User: The target is the CRISPR-associated protein Csx16, from Gammaproteobacteria.

Target sequence: MAVWFVSRHQGAIDWIKTQNIHIDHWVSHLEIDRIQANDIVIGTLPLHMVAQICEKGARFYCLSINLQESLRGQELTASQLAVQQCGLQPFFVKKL

Starting nanobody, numbered sequentially along the chain: EVQLVESGGGLVQAGGSLRLSCVASGIPISTKAMAWYRQPPGNERDWVATILGKFPDYADSVKGRFTVSRDNAKNTLYLQMNSLEPEDTATYYCWDFRNNIWGQGTLVTVSS

Predicted starting complex, target first:
Amino acid sequence: MAVWFVSRHQGAIDWIKTQNIHIDHWVSHLEIDRIQANDIVIGTLPLHMVAQICEKGARFYCLSINLQESLRGQELTASQLAVQQCGLQPFFVKKL
Amino acid sequence: EVQLVESGGGLVQAGGSLRLSCVASGIPISTKAMAWYRQPPGNERDWVATILGKFPDYADSVKGRFTVSRDNAKNTLYLQMNSLEPEDTATYYCWDFRNNIWGQGTLVTVSS
Repeated sequence: MAVWFVSRHQGAIDWIKTQNIHIDHWVSHLEIDRIQANDIVIGTLPLHMVAQICEKGARFYCLSINLQESLRGQELTASQLAVQQCGLQPFFVKKL
Repeated sequence: EVQLVESGGGLVQAGGSLRLSCVASGIPISTKAMAWYRQPPGNERDWVATILGKFPDYADSVKGRFTVSRDNAKNTLYLQMNSLEPEDTATYYCWDFRNNIWGQGTLVTVSS
């Protein structure tokens, strides 16, 4: 039972380190087969992957970043993310 | 050795409030992913709430009525339960994700 942080963005990684949360696995890409029941997954993932996480009995937290349009598609530093409204928001997703 | 001890359970009338406590010993609670589960009489253990750092998550059935929080100075996890319903009757457990440790539970009975 582990906490996974899934991101390629160094700024997101630096931001989460300021949040006083113990992370067991730091990955750039989630391998769904490694996720077990009662795991926690943090990141920004497609809905179908979030649904698979939830189906396994794991919990998902979406990394919420309020980006200005001019920063879209750029790597962000922890300082830039601190200026944006960032947070973790839980989601449950079920494929119908 | 990590140990979790729940308290604060009891008998309460529908519409009432109760605050459960889970005191941890052996390690700091401050960075841990912690959860509350409940087991209604004769039923399976159901997820109630999770707290990850300062970020809570709740089962739909308790959202808006229950609040999970922690006090790092007291090494204690809380569950504030408001607007209690008879369906909330259960033994409540705190759970530590990392160590896979459960408390012994505290019984909450909600009478109508």

Advisor: All structures and binding effects here are computed, and none has been checked by experiment.

User: What does T31I+G53E do to the nanobody?

Advisor: Thr31 in CDR1 rests against target Asn20 and shares a backbone hydrogen bond with His22, while Gly53 in CDR2 grazes target Asn20 and Ile21. Predicted affinity falls, so the starting design remains the current lead. The variant has no reliable modeled placement, so contacts cannot explain the loss.

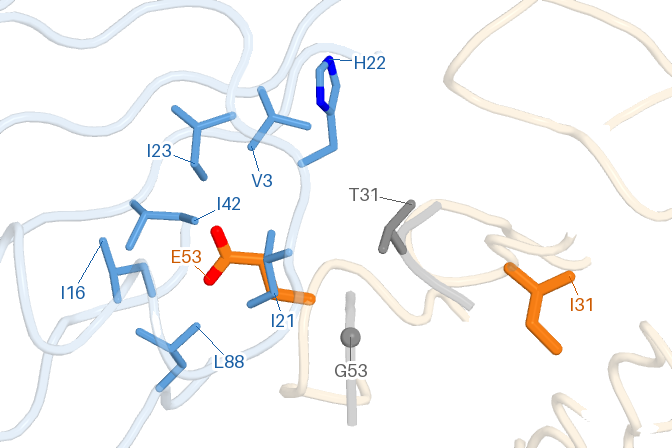
T31I+G53E overlaid on the earlier pose near target Ile21 and His22, with old side chains gray, new ones orange and target residues blue. The close-ups each come from a single predicted structure, whose polar contacts are dashed; the description keeps to bonds found in a majority of the models.

User: What about S30D+F55Y+F97Y?

Advisor: Ser30 in CDR1 brushes target Asn20. Phe55 in CDR2 contacts target Ile21, Tyr61, Gly87 and Leu88, and Phe97 in CDR3 meets target Asn38 and Ile40. The variant is superior by the score and becomes the current lead. Asp30's backbone hydrogen-bonds to target Asn20, Tyr55 bonds to target Gln19, and Tyr97 keeps the old packing. Adding polar contacts while retaining the rings may help, though no single change can be credited.

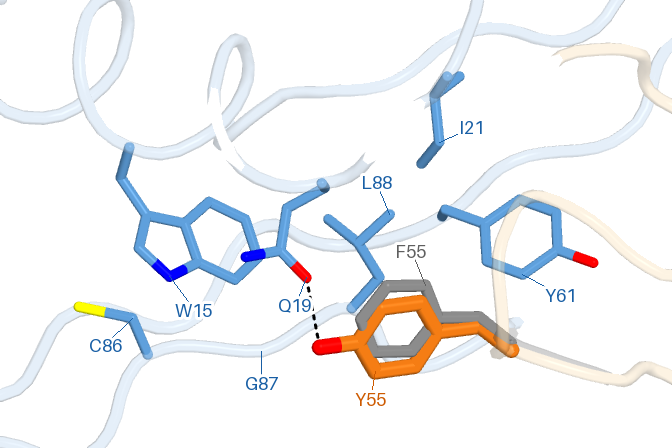
F55Y beside target Gln19, Tyr61 and Leu88.

User: And T31G+R98S?

Advisor: Thr31 contacts target Asn20 and His22, while Arg98 in CDR3 hydrogen-bonds to target His22 and forms a salt bridge with Asp24. Predicted affinity rises, and both changes carry forward. The smaller residues make only glancing contact, but binder Tyr97 gains target Met1 and a hydrogen bond to Asn38's backbone. The loops may settle differently, offsetting the lost bonds.

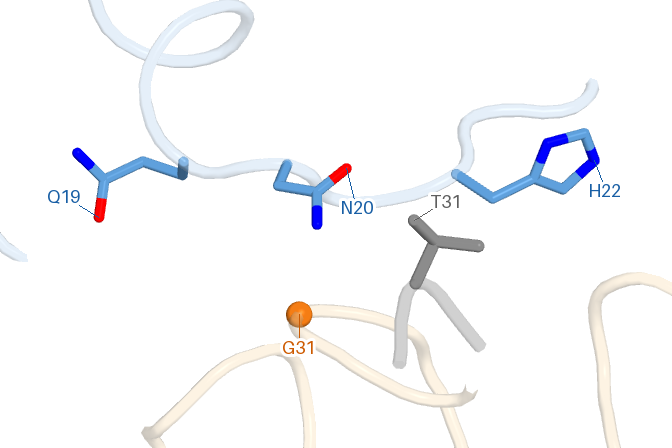
T31G near target Gln19, Asn20 and His22.

User: How does N100K fare?

Advisor: Asn100 in CDR3 hardly reaches target Met1. The variant is predicted to bind better and takes over as the current lead. Lys100 hydrogen-bonds to target Met1's backbone and forms a salt bridge with Asp24. Its length and positive charge probably suit this acidic spot, which lost its arginine partner in the previous round.

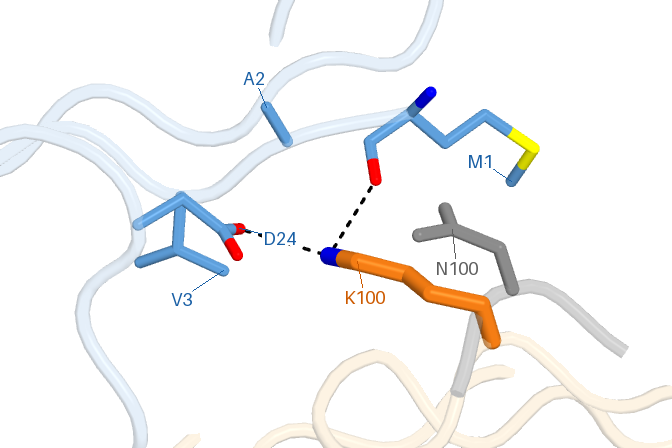
N100K beside target Met1 and Asp24.

User: What happens with K32T+Y97L?

Advisor: Lys32 in CDR1 skims target Asn20. Tyr97 lies against target Met1, Val3 and Ile40 and bonds to Asn38's backbone. Predicted affinity falls sharply, so neither change stays. Thr32 just grazes target His22, and Leu97 retains only target Ile40. Losing the tyrosine's broad ring and hydroxyl is a plausible cause.

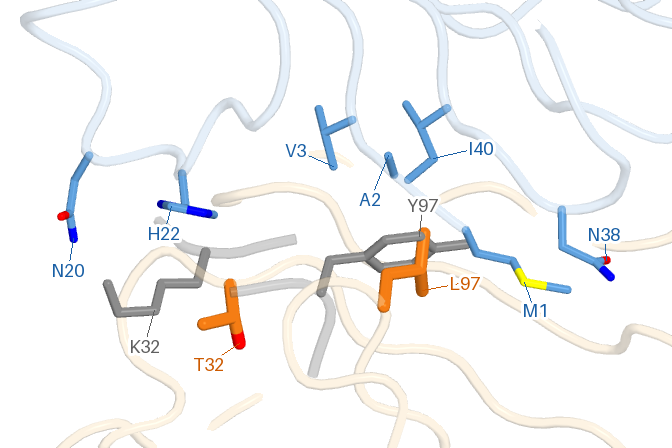
K32T+Y97L near target Met1, His22, Asn38 and Ile40.

User: And Y55L+D57E+K100T?

Advisor: Tyr55 covers target Gly87 and Leu88, with its backbone bonded to Tyr61. Asp57 in CDR2 touches target Pro90, and Lys100 holds target Met1 and Asp24. This combination is far inferior by the score and is dropped. Glu57 gains a hydrogen bond to target Tyr61, but Leu55 loses the backbone bond and Thr100 loses the lysine's polar contacts, which together probably outweigh the gain.

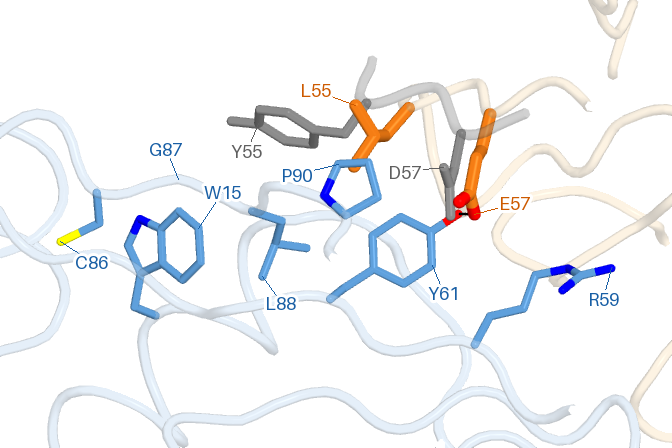
Y55L+D57E beside target Tyr61, Leu88 and Pro90.

User: What does K32H+S98K do?

Advisor: Lys32 has only a slight contact with target Asn20, and Ser98 now rests on target His22. Predicted affinity rises, making this the current lead. His32 has no stable partner, and Lys98 stays on target His22. Binder Gly31 gains a backbone hydrogen bond with that histidine, and Tyr97 adds target Ala2, so the benefit may come indirectly from loop positioning.

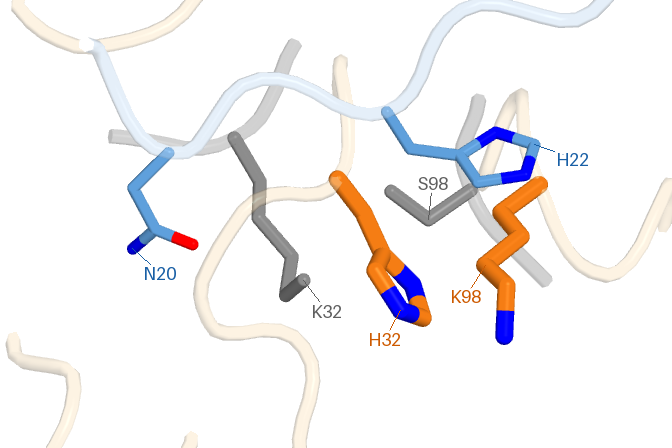
K32H+S98K near target Asn20 and His22.

User: How about Y55K+P56E+K98E?

Advisor: Tyr55 sits against target Tyr61, Gly87 and Leu88, its CDR2 neighbor Pro56 brushes target Tyr61 and Pro90, and Lys98 touches target His22. The variant is predicted to bind much worse and is set aside. Lys55 keeps target Leu88 and bonds to Gln89 but loses Tyr61 and Gly87. Glu56 makes little contact, and Glu98 keeps target His22. Losing the ring, or the proline's rigidity, may be responsible.

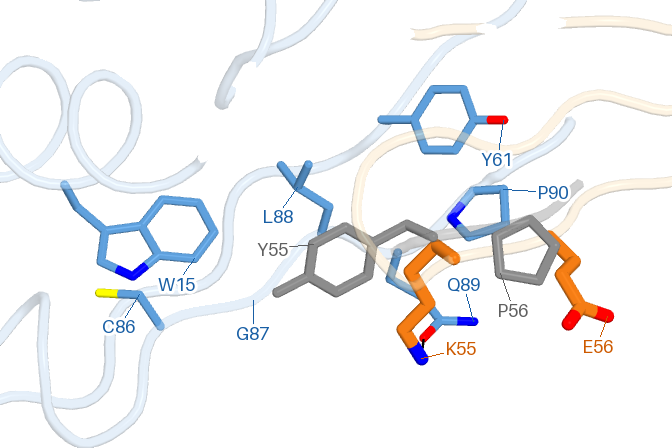
Y55K+P56E near target Tyr61, Leu88, Gln89 and Pro90.

User: What comes of T50F+P56R?

Advisor: Both CDR2 residues make faint contacts, Thr50 with target Ile40 and Tyr61, and Pro56 with target Tyr61 and Pro90. The pair is inferior by the score, so the current lead stands. Phe50 presses against target Ile40, Arg59 and Tyr61, while Arg56 hardly engages. Binder Tyr55 and Asp57 both trade partners, suggesting that the loop shifts unfavorably despite the added packing.

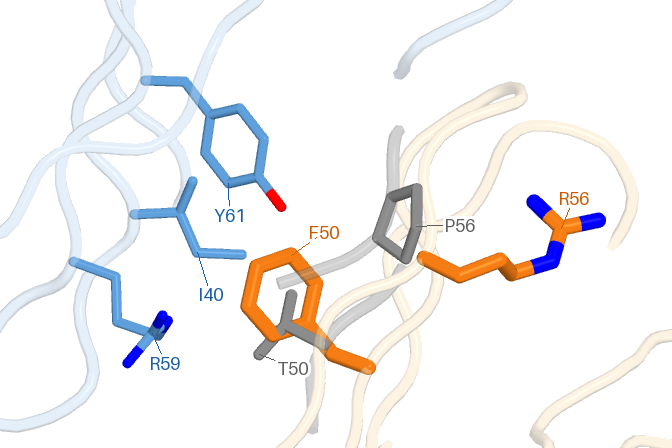
T50F+P56R beside target Ile40, Arg59 and Tyr61.

User: And L52F+G53L?

Advisor: Leu52 in CDR2 nestles among target Ile21, Ile42, Tyr61 and Leu88, and Gly53 skims target Ile21. Predicted affinity falls steeply, and the pair is discarded. Phe52 adds target Val3, and Leu53 meets target Gln19 and Ile21. These gains do not explain the drop, though the extra bulk might strain the fit.

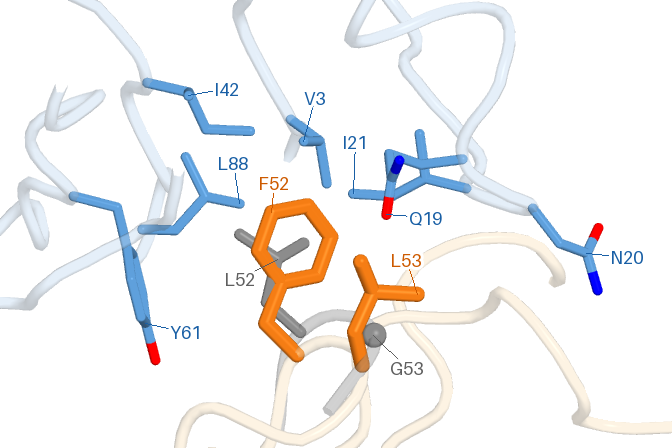
L52F+G53L among target Gln19, Ile21, Ile42 and Tyr61.

User: What about Y97W alone?

Advisor: Tyr97 spans target Met1, Ala2, Val3 and Ile40 and hydrogen-bonds to Asn38's backbone. The variant is predicted to bind far worse, so tyrosine stays. Trp97 keeps the same packing partners but lacks the hydrogen bond. This isolated change suggests that tyrosine's hydroxyl and shape matter beyond simply having an aromatic ring.

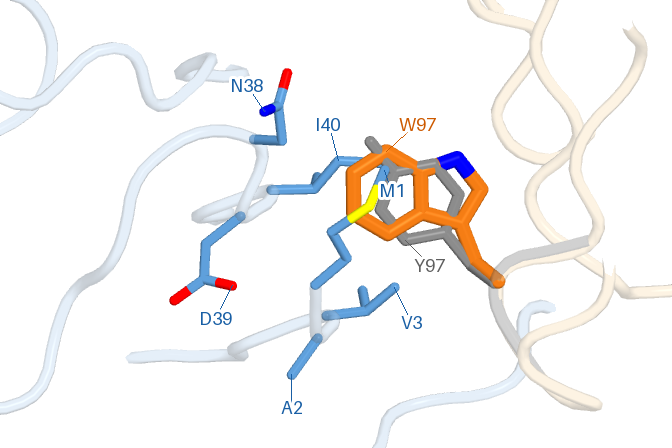
Y97W beside target Met1, Val3, Asn38 and Ile40.

User: How does D30S+Y97N do?

Advisor: Asp30 hydrogen-bonds to target Asn20, and Tyr97 links the target's N-terminal residues with Asn38 and Ile40. The result is far inferior by the score and is not kept. Ser30 preserves its bond, but Asn97 touches only target Met1, and binder Lys100 loses its salt bridge. Asparagine is probably too short and polar for this largely nonpolar patch.

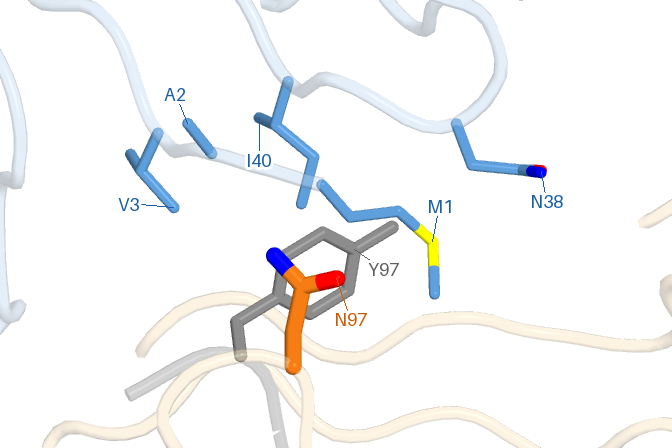
Y97N near target Met1, Val3, Asn38 and Ile40.

User: And G31L+L52F+K98Y?

Advisor: Gly31 and Lys98 both contact target His22, and Leu52 occupies the hydrophobic patch around target Ile21 and Ile42. Predicted affinity falls a long way, leaving the current lead in place. Those contacts persist, with Leu31 adding target Asn20 and Phe52 adding target Ile40, but binder Asp30 loses its hydrogen bond. Crowding is possible: both rounds containing Phe52 fare badly, although neither isolates it.

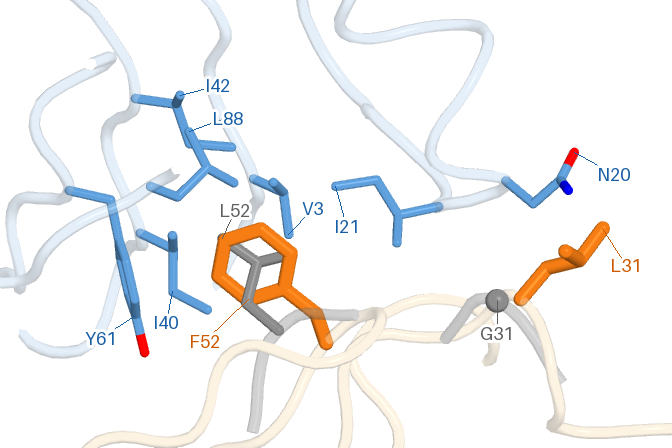
G31L+L52F near target Asn20, Ile21, Ile40 and Ile42.

User: What does D30N+D57N+K98A do?

Advisor: Asp30 bonds to target Asn20, Asp57 rests on target Pro90, and Lys98 on target His22. Predicted affinity is essentially unchanged, and the current lead is retained. Each replacement keeps the same partner, which suggests that these contacts depend little on charge.

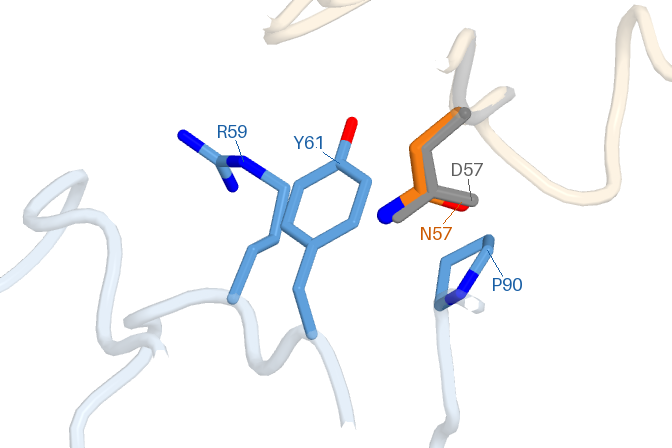
D57N beside target Arg59, Tyr61 and Pro90.

User: What about T50P+Y97I?

Advisor: Thr50 lightly touches target Ile40 and Tyr61, while Tyr97 contacts target Met1, Ala2, Val3, Asn38 and Ile40. The variant is predicted to bind much worse and is dropped. Pro50 meets target Arg59, and Ile97 keeps only target Met1 and Ala2. The loss fits the other replacements of Tyr97, though proline may also disturb the binder's backbone.

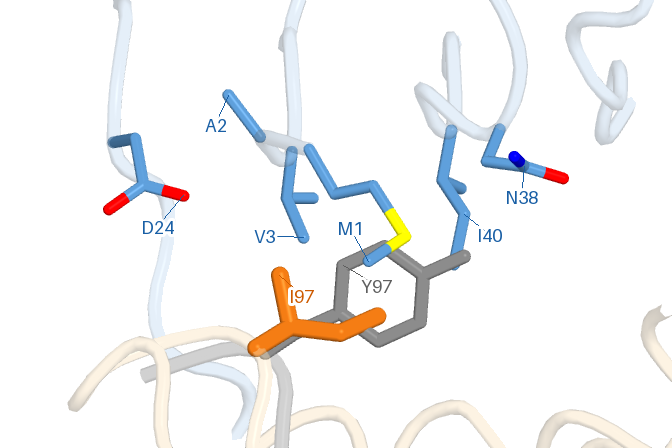
Y97I near target Met1, Ala2, Asn38 and Ile40.

User: And D30S+K98Y+N99A?

Advisor: Asp30 bonds to target Asn20, Lys98 leans on target His22, and Asn99 in CDR3 has no lasting contact. The variant is about level by the score and is not adopted. Ser30 and Tyr98 keep the same partners and Ala99 stays unengaged, so these positions appear tolerant.

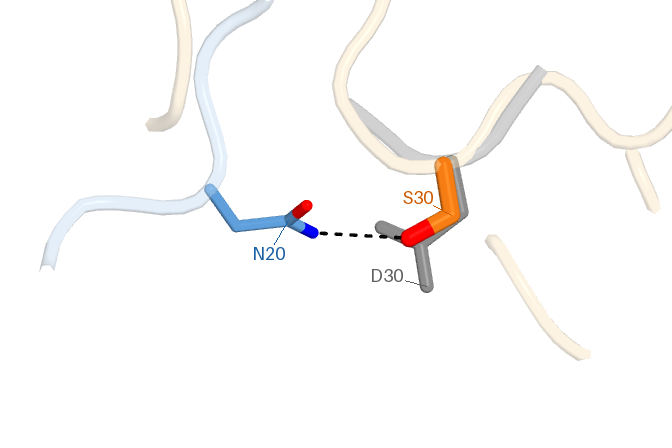
D30S beside target Asn20.

User: Which design is best overall?

Advisor: The lead from round seven, which carries S30D+T31G+K32H+F55Y+F97Y+R98K+N100K. It is predicted to bind far better than the start, with a confidently modeled interface.

Its sequence: EVQLVESGGGLVQAGGSLRLSCVASGIPIDGHAMAWYRQPPGNERDWVATILGKYPDYADSVKGRFTVSRDNAKNTLYLQMNSLEPEDTATYYCWDYKNKIWGQGTLVTVSS

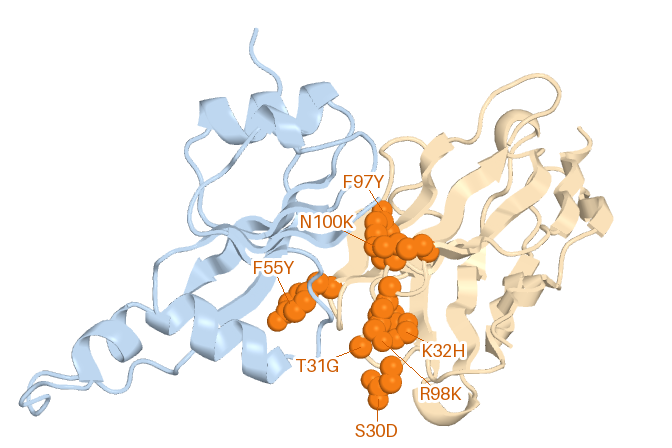
The final complex, with the target pale blue, the binder pale orange and side chains that differ from the start as orange spheres.

User: What does this target want from a binder?

Advisor: The predictions favor tyrosine at binder position 97, covering the target's N-terminus and Ile40 while bonding to Asn38's backbone, and lysine at 100, reaching target Met1 and Asp24. Single changes support both. Combined changes also point to leucine at 52 in the hydrophobic patch around target Ile21 and Ile42, and an aromatic residue at 55 against target Tyr61 and Leu88.

Around that core, binder Gly31 pairs with target His22 through the backbone, position 30 accepts several small hydrogen-bonding side chains, and 98 tolerates varied ones. The binder's Tyr37, Trp47, Trp95 and Trp102 add packing but are never varied.

The predictions argue against replacing either tyrosine at 55 or 97, giving up the salt bridge to target Asp24 and, less certainly, adding bulk at binder positions 50, 52 and 53 or replacing Pro56. Extra contacts alone do not ensure higher predicted affinity.